Fitting a nanobody to a charged helical surface

A surface crowded with charged side chains poses a hard chemical problem. Water already solvates those groups well, so a binder must replace the water it displaces with suitable partners, while finding what nonpolar surface it can to bury. The site considered here belongs to a bacterial GAK system XXXCH domain-containing protein, and the sequence may represent just one domain of it. Acidic and basic residues mingle along its helices, beside a few leucines and a short loop. All the structures and outcomes described come from computation, and none was measured in an experiment.

The target sequence: MLESKKRMSQYYSDLKSALEKGKGDPETIFRDFEKASRDFLGETGKVPREVGDDFLKQVARVGAKIKAGDLAGAREEYGALKDRKKSCHNEYKD

The starting binder, a 124-residue nanobody: QVQLVESGGGLVQAGGSLTLSCVASGRRLYAYSMGWFRQAPGKEREFVAAITSVEGTTNYADSVKGRFTISRDDAKNTVYLQMNSLKPEETAVYYCAAGPTYITSATEEEYDYWGQGTQVTVSS

The predicted pose of the binder on its target:
Amino acid sequence: MLESKKRMSQYYSDLKSALEKGKGDPETIFRDFEKASRDFLGETGKVPREVGDDFLKQVARVGAKIKAGDLAGAREEYGALKDRKKSCHNEYKD
Amino acid sequence: QVQLVESGGGLVQAGGSLTLSCVASGRRLYAYSMGWFRQAPGKEREFVAAITSVEGTTNYADSVKGRFTISRDDAKNTVYLQMNSLKPEETAVYYCAAGPTYITSATEEEYDYWGQGTQVTVSS
Repeated sequence: MLESKKRMSQYYSDLKSALEKGKGDPETIFRDFEKASRDFLGETGKVPREVGDDFLKQVARVGAKIKAGDLAGAREEYGALKDRKKSCHNEYKD
Repeated sequence: QVQLVESGGGLVQAGGSLTLSCVASGRRLYAYSMGWFRQAPGKEREFVAAITSVEGTTNYADSVKGRFTISRDDAKNTVYLQMNSLKPEETAVYYCAAGPTYITSATEEEYDYWGQGTQVTVSS
């Protein structure tokens, strides 16, 4: 298992806690989540480009809401990540 | 582990052209925006150009607009910098960098991975 996938999953969970429960700084956690996601998608050859592109676009939407200070909007955009993250991980085998 | 390796530097006369390449190994570059920076002797490293991963949106330093072109070929895992009408003040070590996917950042601190650089020397 790629280390970046483990970090991506951990930061995905941390980001949920920051956006829903106010635990931690969402901007810092988002930067770590975004980096882990890029690293995972760049390291694995198993996720098709189109699936990876769609996921990263949704990550960017979450980031835009956080940067604007719109935490309610960030929570909505974060909700749309779940199926996309699942799709990336389903394409990743081994 | 990603490795970025620049090439194509060398000695060129003022007014001439060079194409720099940056090849990545260990990772698919499509997930990253890519940038070129340069550092002249005794100066701080400065932004030259950047290109986003998905849409190919570009950003250039004012000093190079119209003369330099950044491009990418994700199938070859390579980013390029075409430099035309070169000036002596563009003598520098040129660095390739990888960072956030949808941001054409001019700020070097935003880039996570860096190459070792390639020397470009522009003679009068």

Residues are numbered sequentially along each chain, without an antibody numbering scheme. Each variant was made from the best design up to that point, called the reference, and compared with it. Changes always refer to the binder.

In the starting model, the binder's CDR1 lay along the target from Arg38 to the adjoining loop and reached Arg49 and Asp53. CDR2 touched target Asp53, and framework Asp74 formed a salt bridge with target Arg49. CDR3 met target Lys35, Arg38, Asp39, Leu56 and Lys57.

Arg28→Asn, in CDR1, weakened predicted binding. The arginine had hydrogen-bonded to the backbone of target Leu41, Thr44 and Val47, lain against Gly42 and Gly45, and made a backbone-to-backbone hydrogen bond with Gly42. Carbonyls exposed at the end of a helix suit a long, positive hydrogen-bond donor. Asparagine is short and neutral, and probably could not serve them as well, though the variant could not be placed reliably on the target.

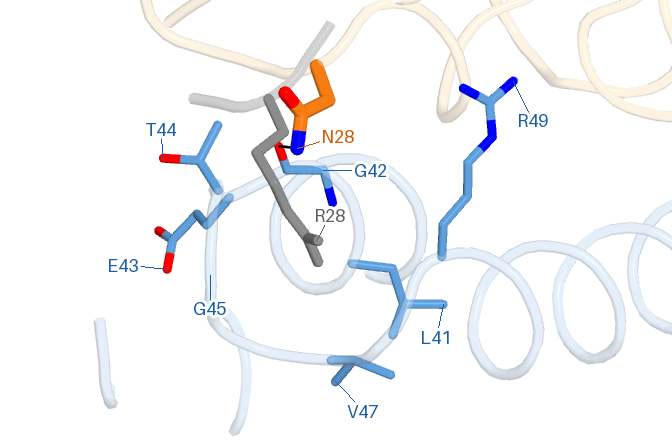
Arg28→Asn near target Leu41, Gly42, Thr44 and Val47, with the old side chain in gray, the new one in orange and target residues in blue. In every panel, a dashed line is a polar contact in that particular model; some don't hold up in repeat predictions, and the text doesn't count them.

Predicted binding was also weaker with Tyr30→Met. This CDR1 tyrosine had rested against target Leu41, Arg49 and Asp53. A flat ring with a polar tip suits such a mixed patch, and flexible methionine may have covered it less well. No dependable model of the complex emerged to check that idea.

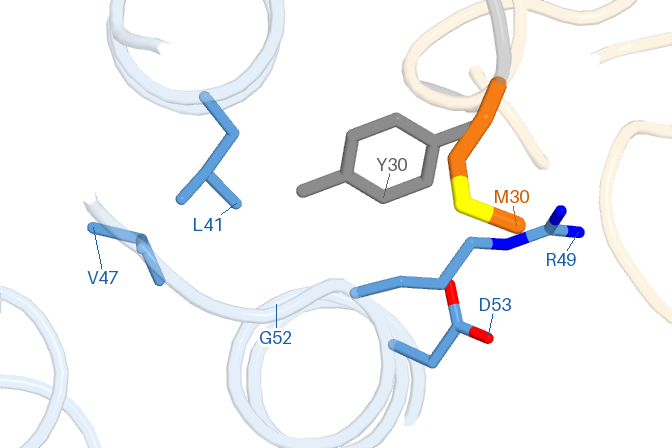
Tyr30→Met, with the variant laid onto the earlier pose, beside target Leu41, Arg49 and Asp53.

Arg27→Leu gave weaker predicted binding and an uncertain placement. In CDR1, the arginine had formed salt bridges with target Asp39 and Glu43 and touched Gly42. Leucine cannot pair with carboxylates, and this variant apparently offered too little in exchange.

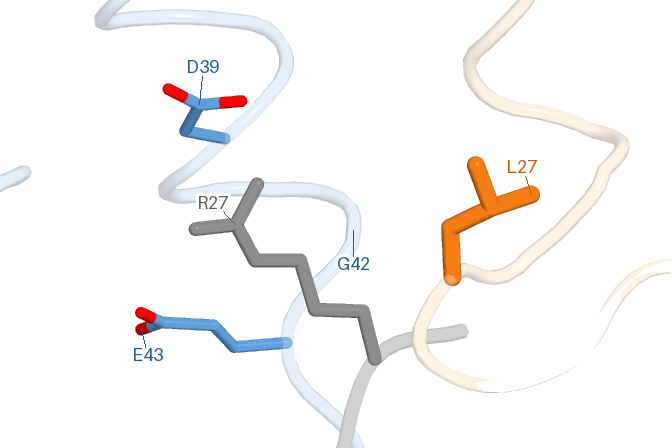
Arg27→Leu beside target Asp39, Gly42 and Glu43.

With Arg27→Lys, predicted binding again fell, and the binder's position remained unresolved. Lysine preserved the positive charge facing target Asp39 and Glu43, but its compact amino group lacks the hydrogen-bonding spread of a guanidinium. Charge alone therefore seemed insufficient to replace the arginine.

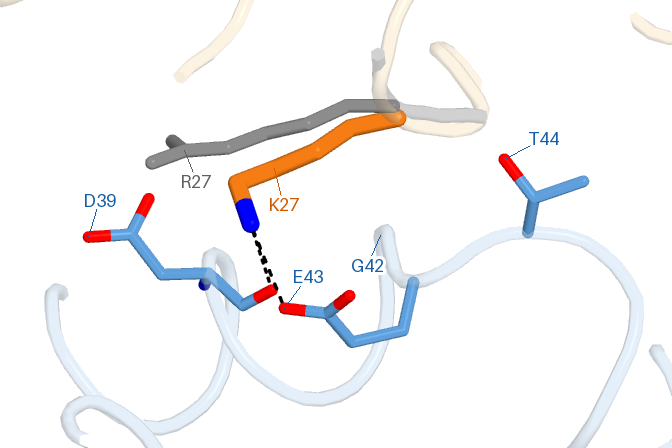
Arg27→Lys near target Asp39, Gly42, Glu43 and Thr44.

The pair Arg28→Asn/Glu108→Ala was predicted to bind more weakly, with no trustworthy bound arrangement. Binder Glu108, in CDR3, had made no persistent contact with the target. Removing its charge did not make up for losing the arginine at the target loop.

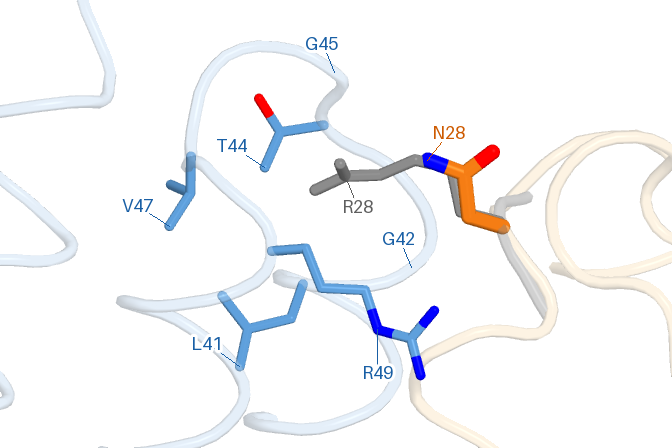
Arg28→Asn, with the variant laid onto the earlier pose, near target Leu41, Gly42, Thr44 and Val47.

Arg28→Phe/Val54→Ile lowered predicted binding as well. A phenylalanine side chain cannot donate hydrogen bonds to the target backbone, while isoleucine added bulk where the CDR2 valine had touched target Asp53. The first change was the likelier cause, but the variant could not be modelled with confidence and the effects were not separated. The starting design remained the reference.

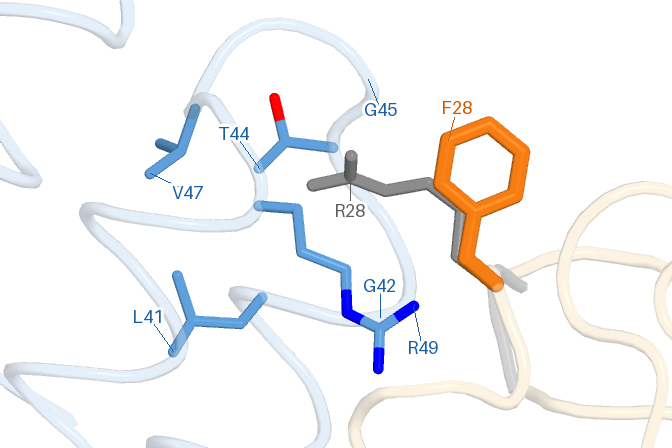
Arg28→Phe, with the variant laid onto the earlier pose, near target Leu41, Gly42, Thr44 and Val47.

Thr101→Tyr, in CDR3, made predicted binding much stronger. The threonine had touched target Arg38 and Leu56. The tyrosine lay against Leu56 and Lys57 and hydrogen-bonded to Asp53, while its backbone bonded to Glu34. A ring that covers nonpolar atoms and carries a hydroxyl to a carboxylate seems well matched to this surface. Although binder Tyr30 and Ala31 lost contact with target Leu41, the variant became the reference.

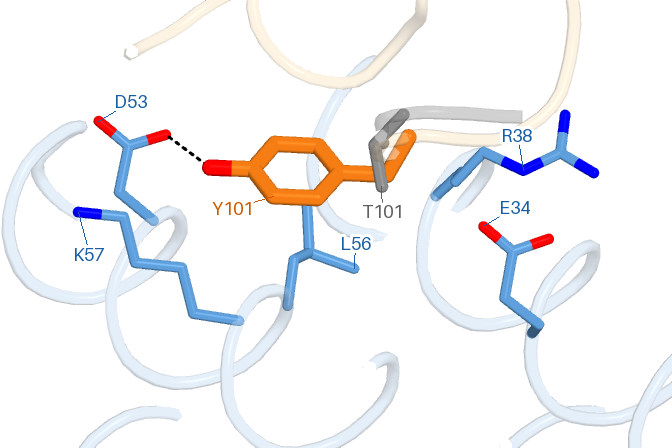
Thr101→Tyr among target Glu34, Arg38, Asp53, Leu56 and Lys57.

Thr104→Arg reduced predicted binding. Neither side chain at this CDR3 position held a lasting target contact. Elsewhere, binder Gly99 lost its backbone hydrogen bond to target Arg38, and binder Pro100 came to touch that arginine. A small rearrangement of CDR3 may have been responsible.

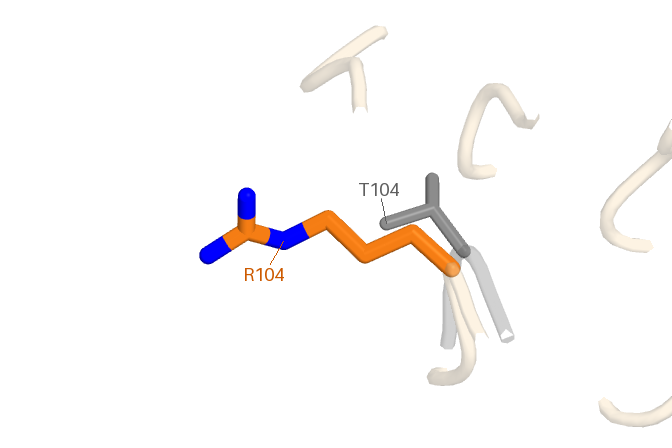
Thr104→Arg, with no target residue close enough to be drawn.

For Asp112→Leu, predicted binding was much weaker. This CDR3 aspartate had formed a salt bridge with target Arg38 and rested against Lys35. Leucine presumably left those positive groups without a partner, although the modelled complex was too uncertain to show it.

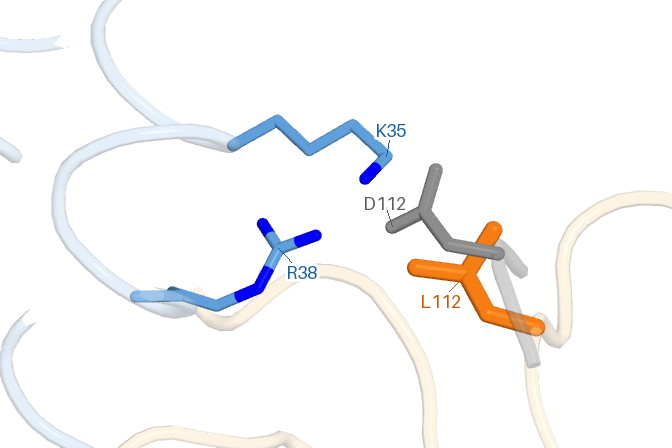
Asp112→Leu beside target Lys35 and Arg38.

Glu109→Ser strengthened predicted binding and was carried forward. This CDR3 position had no steady contact with the target before or after. Binder Pro100 gained contact with target Arg38, but that had also happened with Thr104→Arg, so the contacts did not explain the improvement.

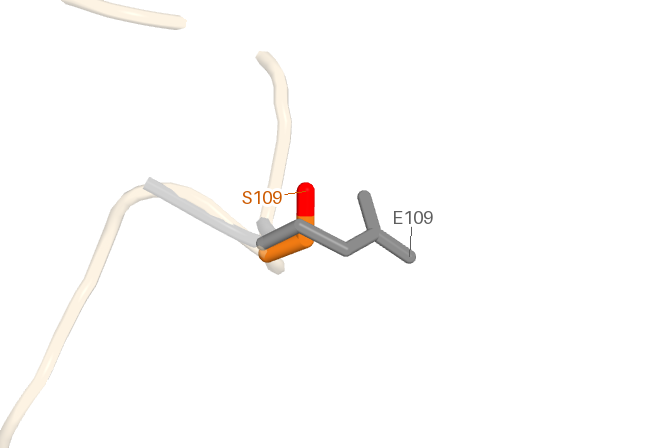
Glu109→Ser, with no target residue near enough to appear.

Val54→Trp/Tyr113→Asp left predicted binding weaker. In CDR2, tryptophan touched target Asp53 and Lys57, just as valine had. In CDR3, the tyrosine had hydrogen-bonded to both target Lys35 and Asp39, whereas aspartate paired with the lysine but sat close to the like charge of Asp39. A neutral hydroxyl may suit such neighbouring opposite charges better. Binder Ser53 also lost its hydrogen bond to target Arg49, and the blame could not be assigned to either change alone.

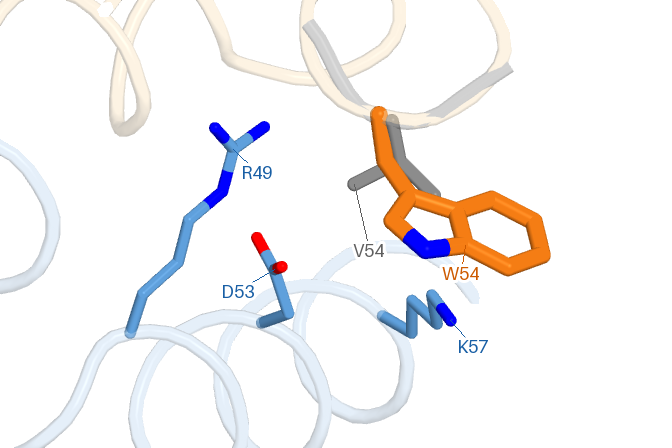
Val54→Trp near target Arg49, Asp53 and Lys57.

Predicted binding dropped sharply with Tyr101→Gly. The tyrosine's contacts with target Glu34, Asp53, Leu56 and Lys57 disappeared, and the binder adopted a different pose in which the glycine only grazed target Ala60. The ring had probably helped to set the binder's orientation, and glycine may also have loosened CDR3.

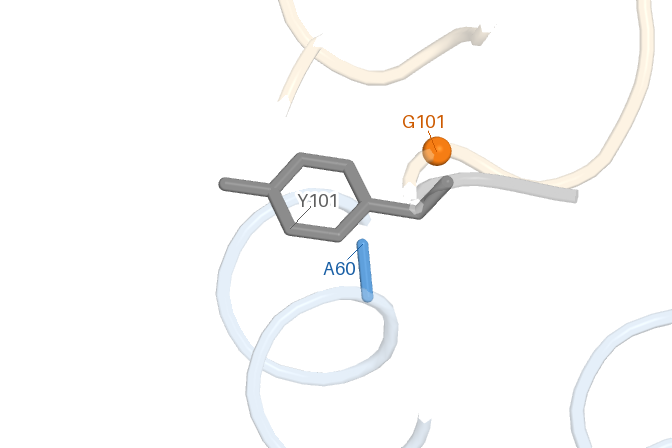
Tyr101→Gly near target Ala60, with the old binder laid onto the new pose.

Arg27→Ile/Gly99→Arg produced stronger predicted binding and became the reference. The isoleucine kept contact with target Gly42 but gave up the salt bridges to Asp39 and Glu43. In CDR3, Gly99 had only brushed target Arg38, and its replacement lay near the like charge of target Arg31. Neither change looked helpful locally, but the surrounding contacts shifted. Binder Ala31 gained a backbone hydrogen bond to target Arg38 and regained contact with Leu41, while binder Ser53 switched its hydrogen bond from target Arg49 to Arg38. Binder Tyr32 and Pro100 lost contact with Arg38, and Tyr101 now lay against target Arg31, Glu34 and Lys35. The gain may have come from this reseating, and neither change could be credited alone.

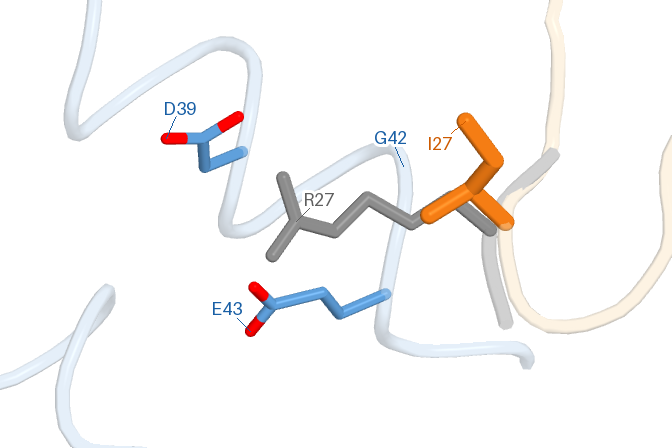
Arg27→Ile beside target Asp39, Gly42 and Glu43.

Pro100→Ala, in CDR3, led to weaker predicted binding. The proline had touched target Lys35, and alanine touched both Lys35 and Arg38. Binder Tyr101 and Tyr102 also reached target Phe30. However, binder Asp112 lost its salt bridge with Lys35, Tyr101 left that lysine, and binder Tyr30 left target Asp53. Proline's rigid backbone may have held its neighbours in a more useful arrangement.

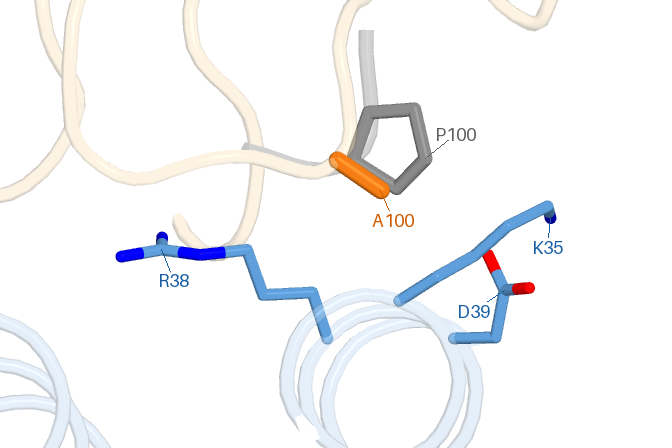
Pro100→Ala near target Lys35, Arg38 and Asp39.

With Ile27→Val/Ala31→Ser, both in CDR1, predicted binding was far weaker. Valine touched target Gly42 and Glu43. Serine kept the backbone hydrogen bond to target Arg38 and added bonds to the backbone of Arg38 and Gly42, but lost alanine's contact with Leu41. Binder Tyr113 also gained hydrogen bonds to target Lys35 and Asp39. The contacts did not readily explain so large a loss. Burying a hydroxyl where a methyl group had fitted may have been costly, though the valine could also have contributed.

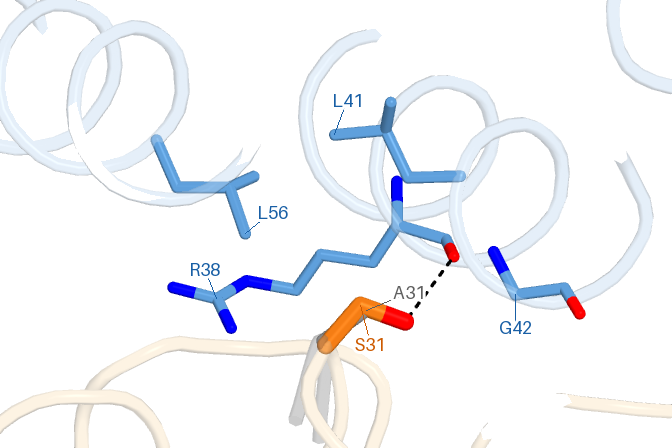
Ala31→Ser among target Arg38, Leu41, Gly42 and Leu56.

Arg28→Asn, made on this newer reference, weakened predicted binding. This time the contacts could be read. Asparagine hydrogen-bonded to the backbone of target Leu41, Gly42 and Thr44 but did not reach Val47, and binder Ile27 lost contact with Gly42. This supported the inference that arginine's length and charge suit the target loop.

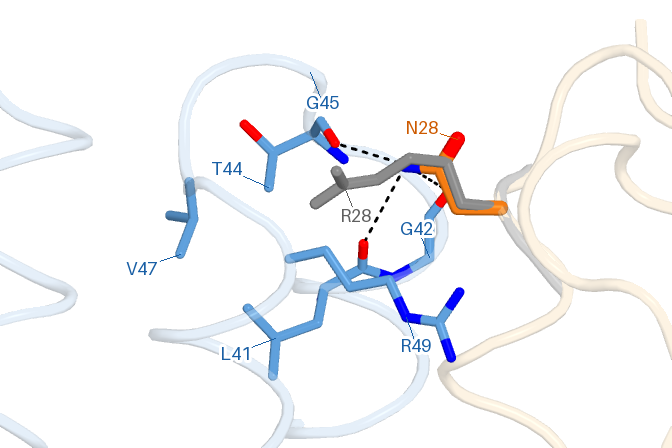
Arg28→Asn beside target Leu41, Gly42, Thr44 and Val47.

Tyr101→Thr/Tyr102→Glu caused a large fall in predicted binding. Where Tyr101 had covered target Arg31, Glu34 and Lys35, threonine touched only Glu34. Glutamate retained the backbone hydrogen bond from position 102 to target Glu34 and gained a salt bridge with Arg38, but lost the contact with Ala60. The new ion pair apparently could not repay the combined loss of aromatic surface.

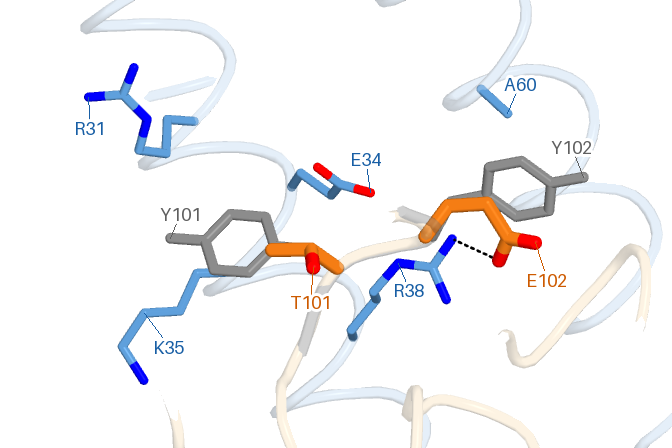
Tyr101→Thr/Tyr102→Glu near target Arg31, Glu34, Lys35, Arg38 and Ala60.

Much weaker predicted binding followed Arg28→Asn/Ala31→Val. Asparagine stayed against target Gly42, with the backbone-to-backbone bond intact, but the hydrogen bonds to Leu41, Thr44 and Val47 were gone. Valine kept alanine's contacts and added target Gly42 and Leu56, while binder Tyr30 lost contact with target Gly52. Because the loss exceeded that from Arg28→Asn alone, the branched valine probably added to the harm, perhaps by crowding CDR1 against the helix.

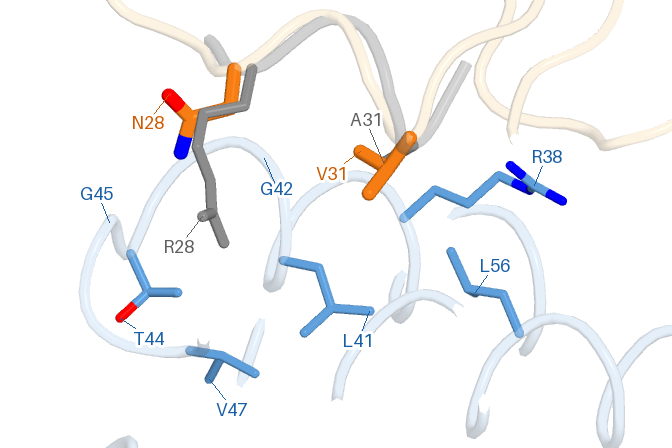
Arg28→Asn/Ala31→Val near target Arg38, Leu41, Gly42, Thr44, Val47 and Leu56.

The best design overall carried Arg27→Ile/Gly99→Arg/Thr101→Tyr/Glu109→Ser. Its predicted binding was far stronger than that of the starting nanobody, and its interface was modelled with confidence.

The final sequence: QVQLVESGGGLVQAGGSLTLSCVASGIRLYAYSMGWFRQAPGKEREFVAAITSVEGTTNYADSVKGRFTISRDDAKNTVYLQMNSLKPEETAVYYCAARPYYITSATESEYDYWGQGTQVTVSS

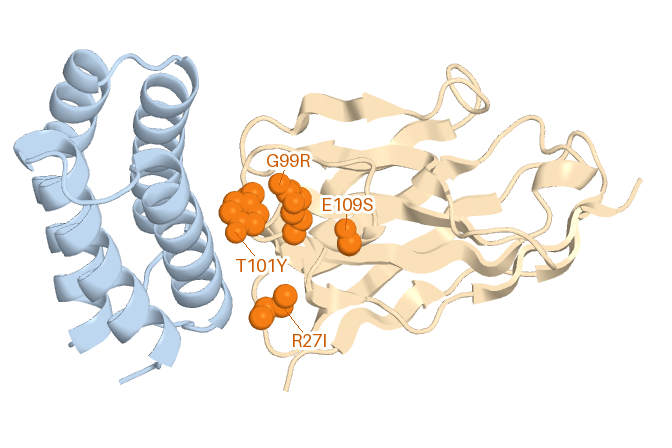
The whole final complex, with the target in pale blue, the binder in pale orange and side chains that differ from the start as orange spheres.

Against this target, the predictions favor an interface carried by CDR1 and CDR3. Binder position 28 prefers arginine, whose long, positive side chain reaches the backbone of target Leu41, Thr44 and Val47. Position 30 prefers tyrosine to methionine beside target Arg49 and Asp53, and position 31 appears to need a small nonpolar residue against target Arg38 and Leu41. In CDR3, the models favor a rigid proline at 100, a large aromatic side chain at 101 and aspartate at 112, near target Lys35 and Arg38. Tyrosines at 102 and 113 are worth keeping, though they were changed only in pairs, and isoleucine at 27 and arginine at 99 are supported only together. Serine at 109 is favored for reasons the contacts leave unclear.

The predictions argue against shortening Arg28 or making it nonpolar, shrinking Tyr101, removing the charge of Asp112, and probably against adding bulk or polarity at 31. On this highly charged surface, an extra salt bridge or hydrogen bond was no guarantee of stronger predicted binding when it came at the cost of a well-fitting side chain.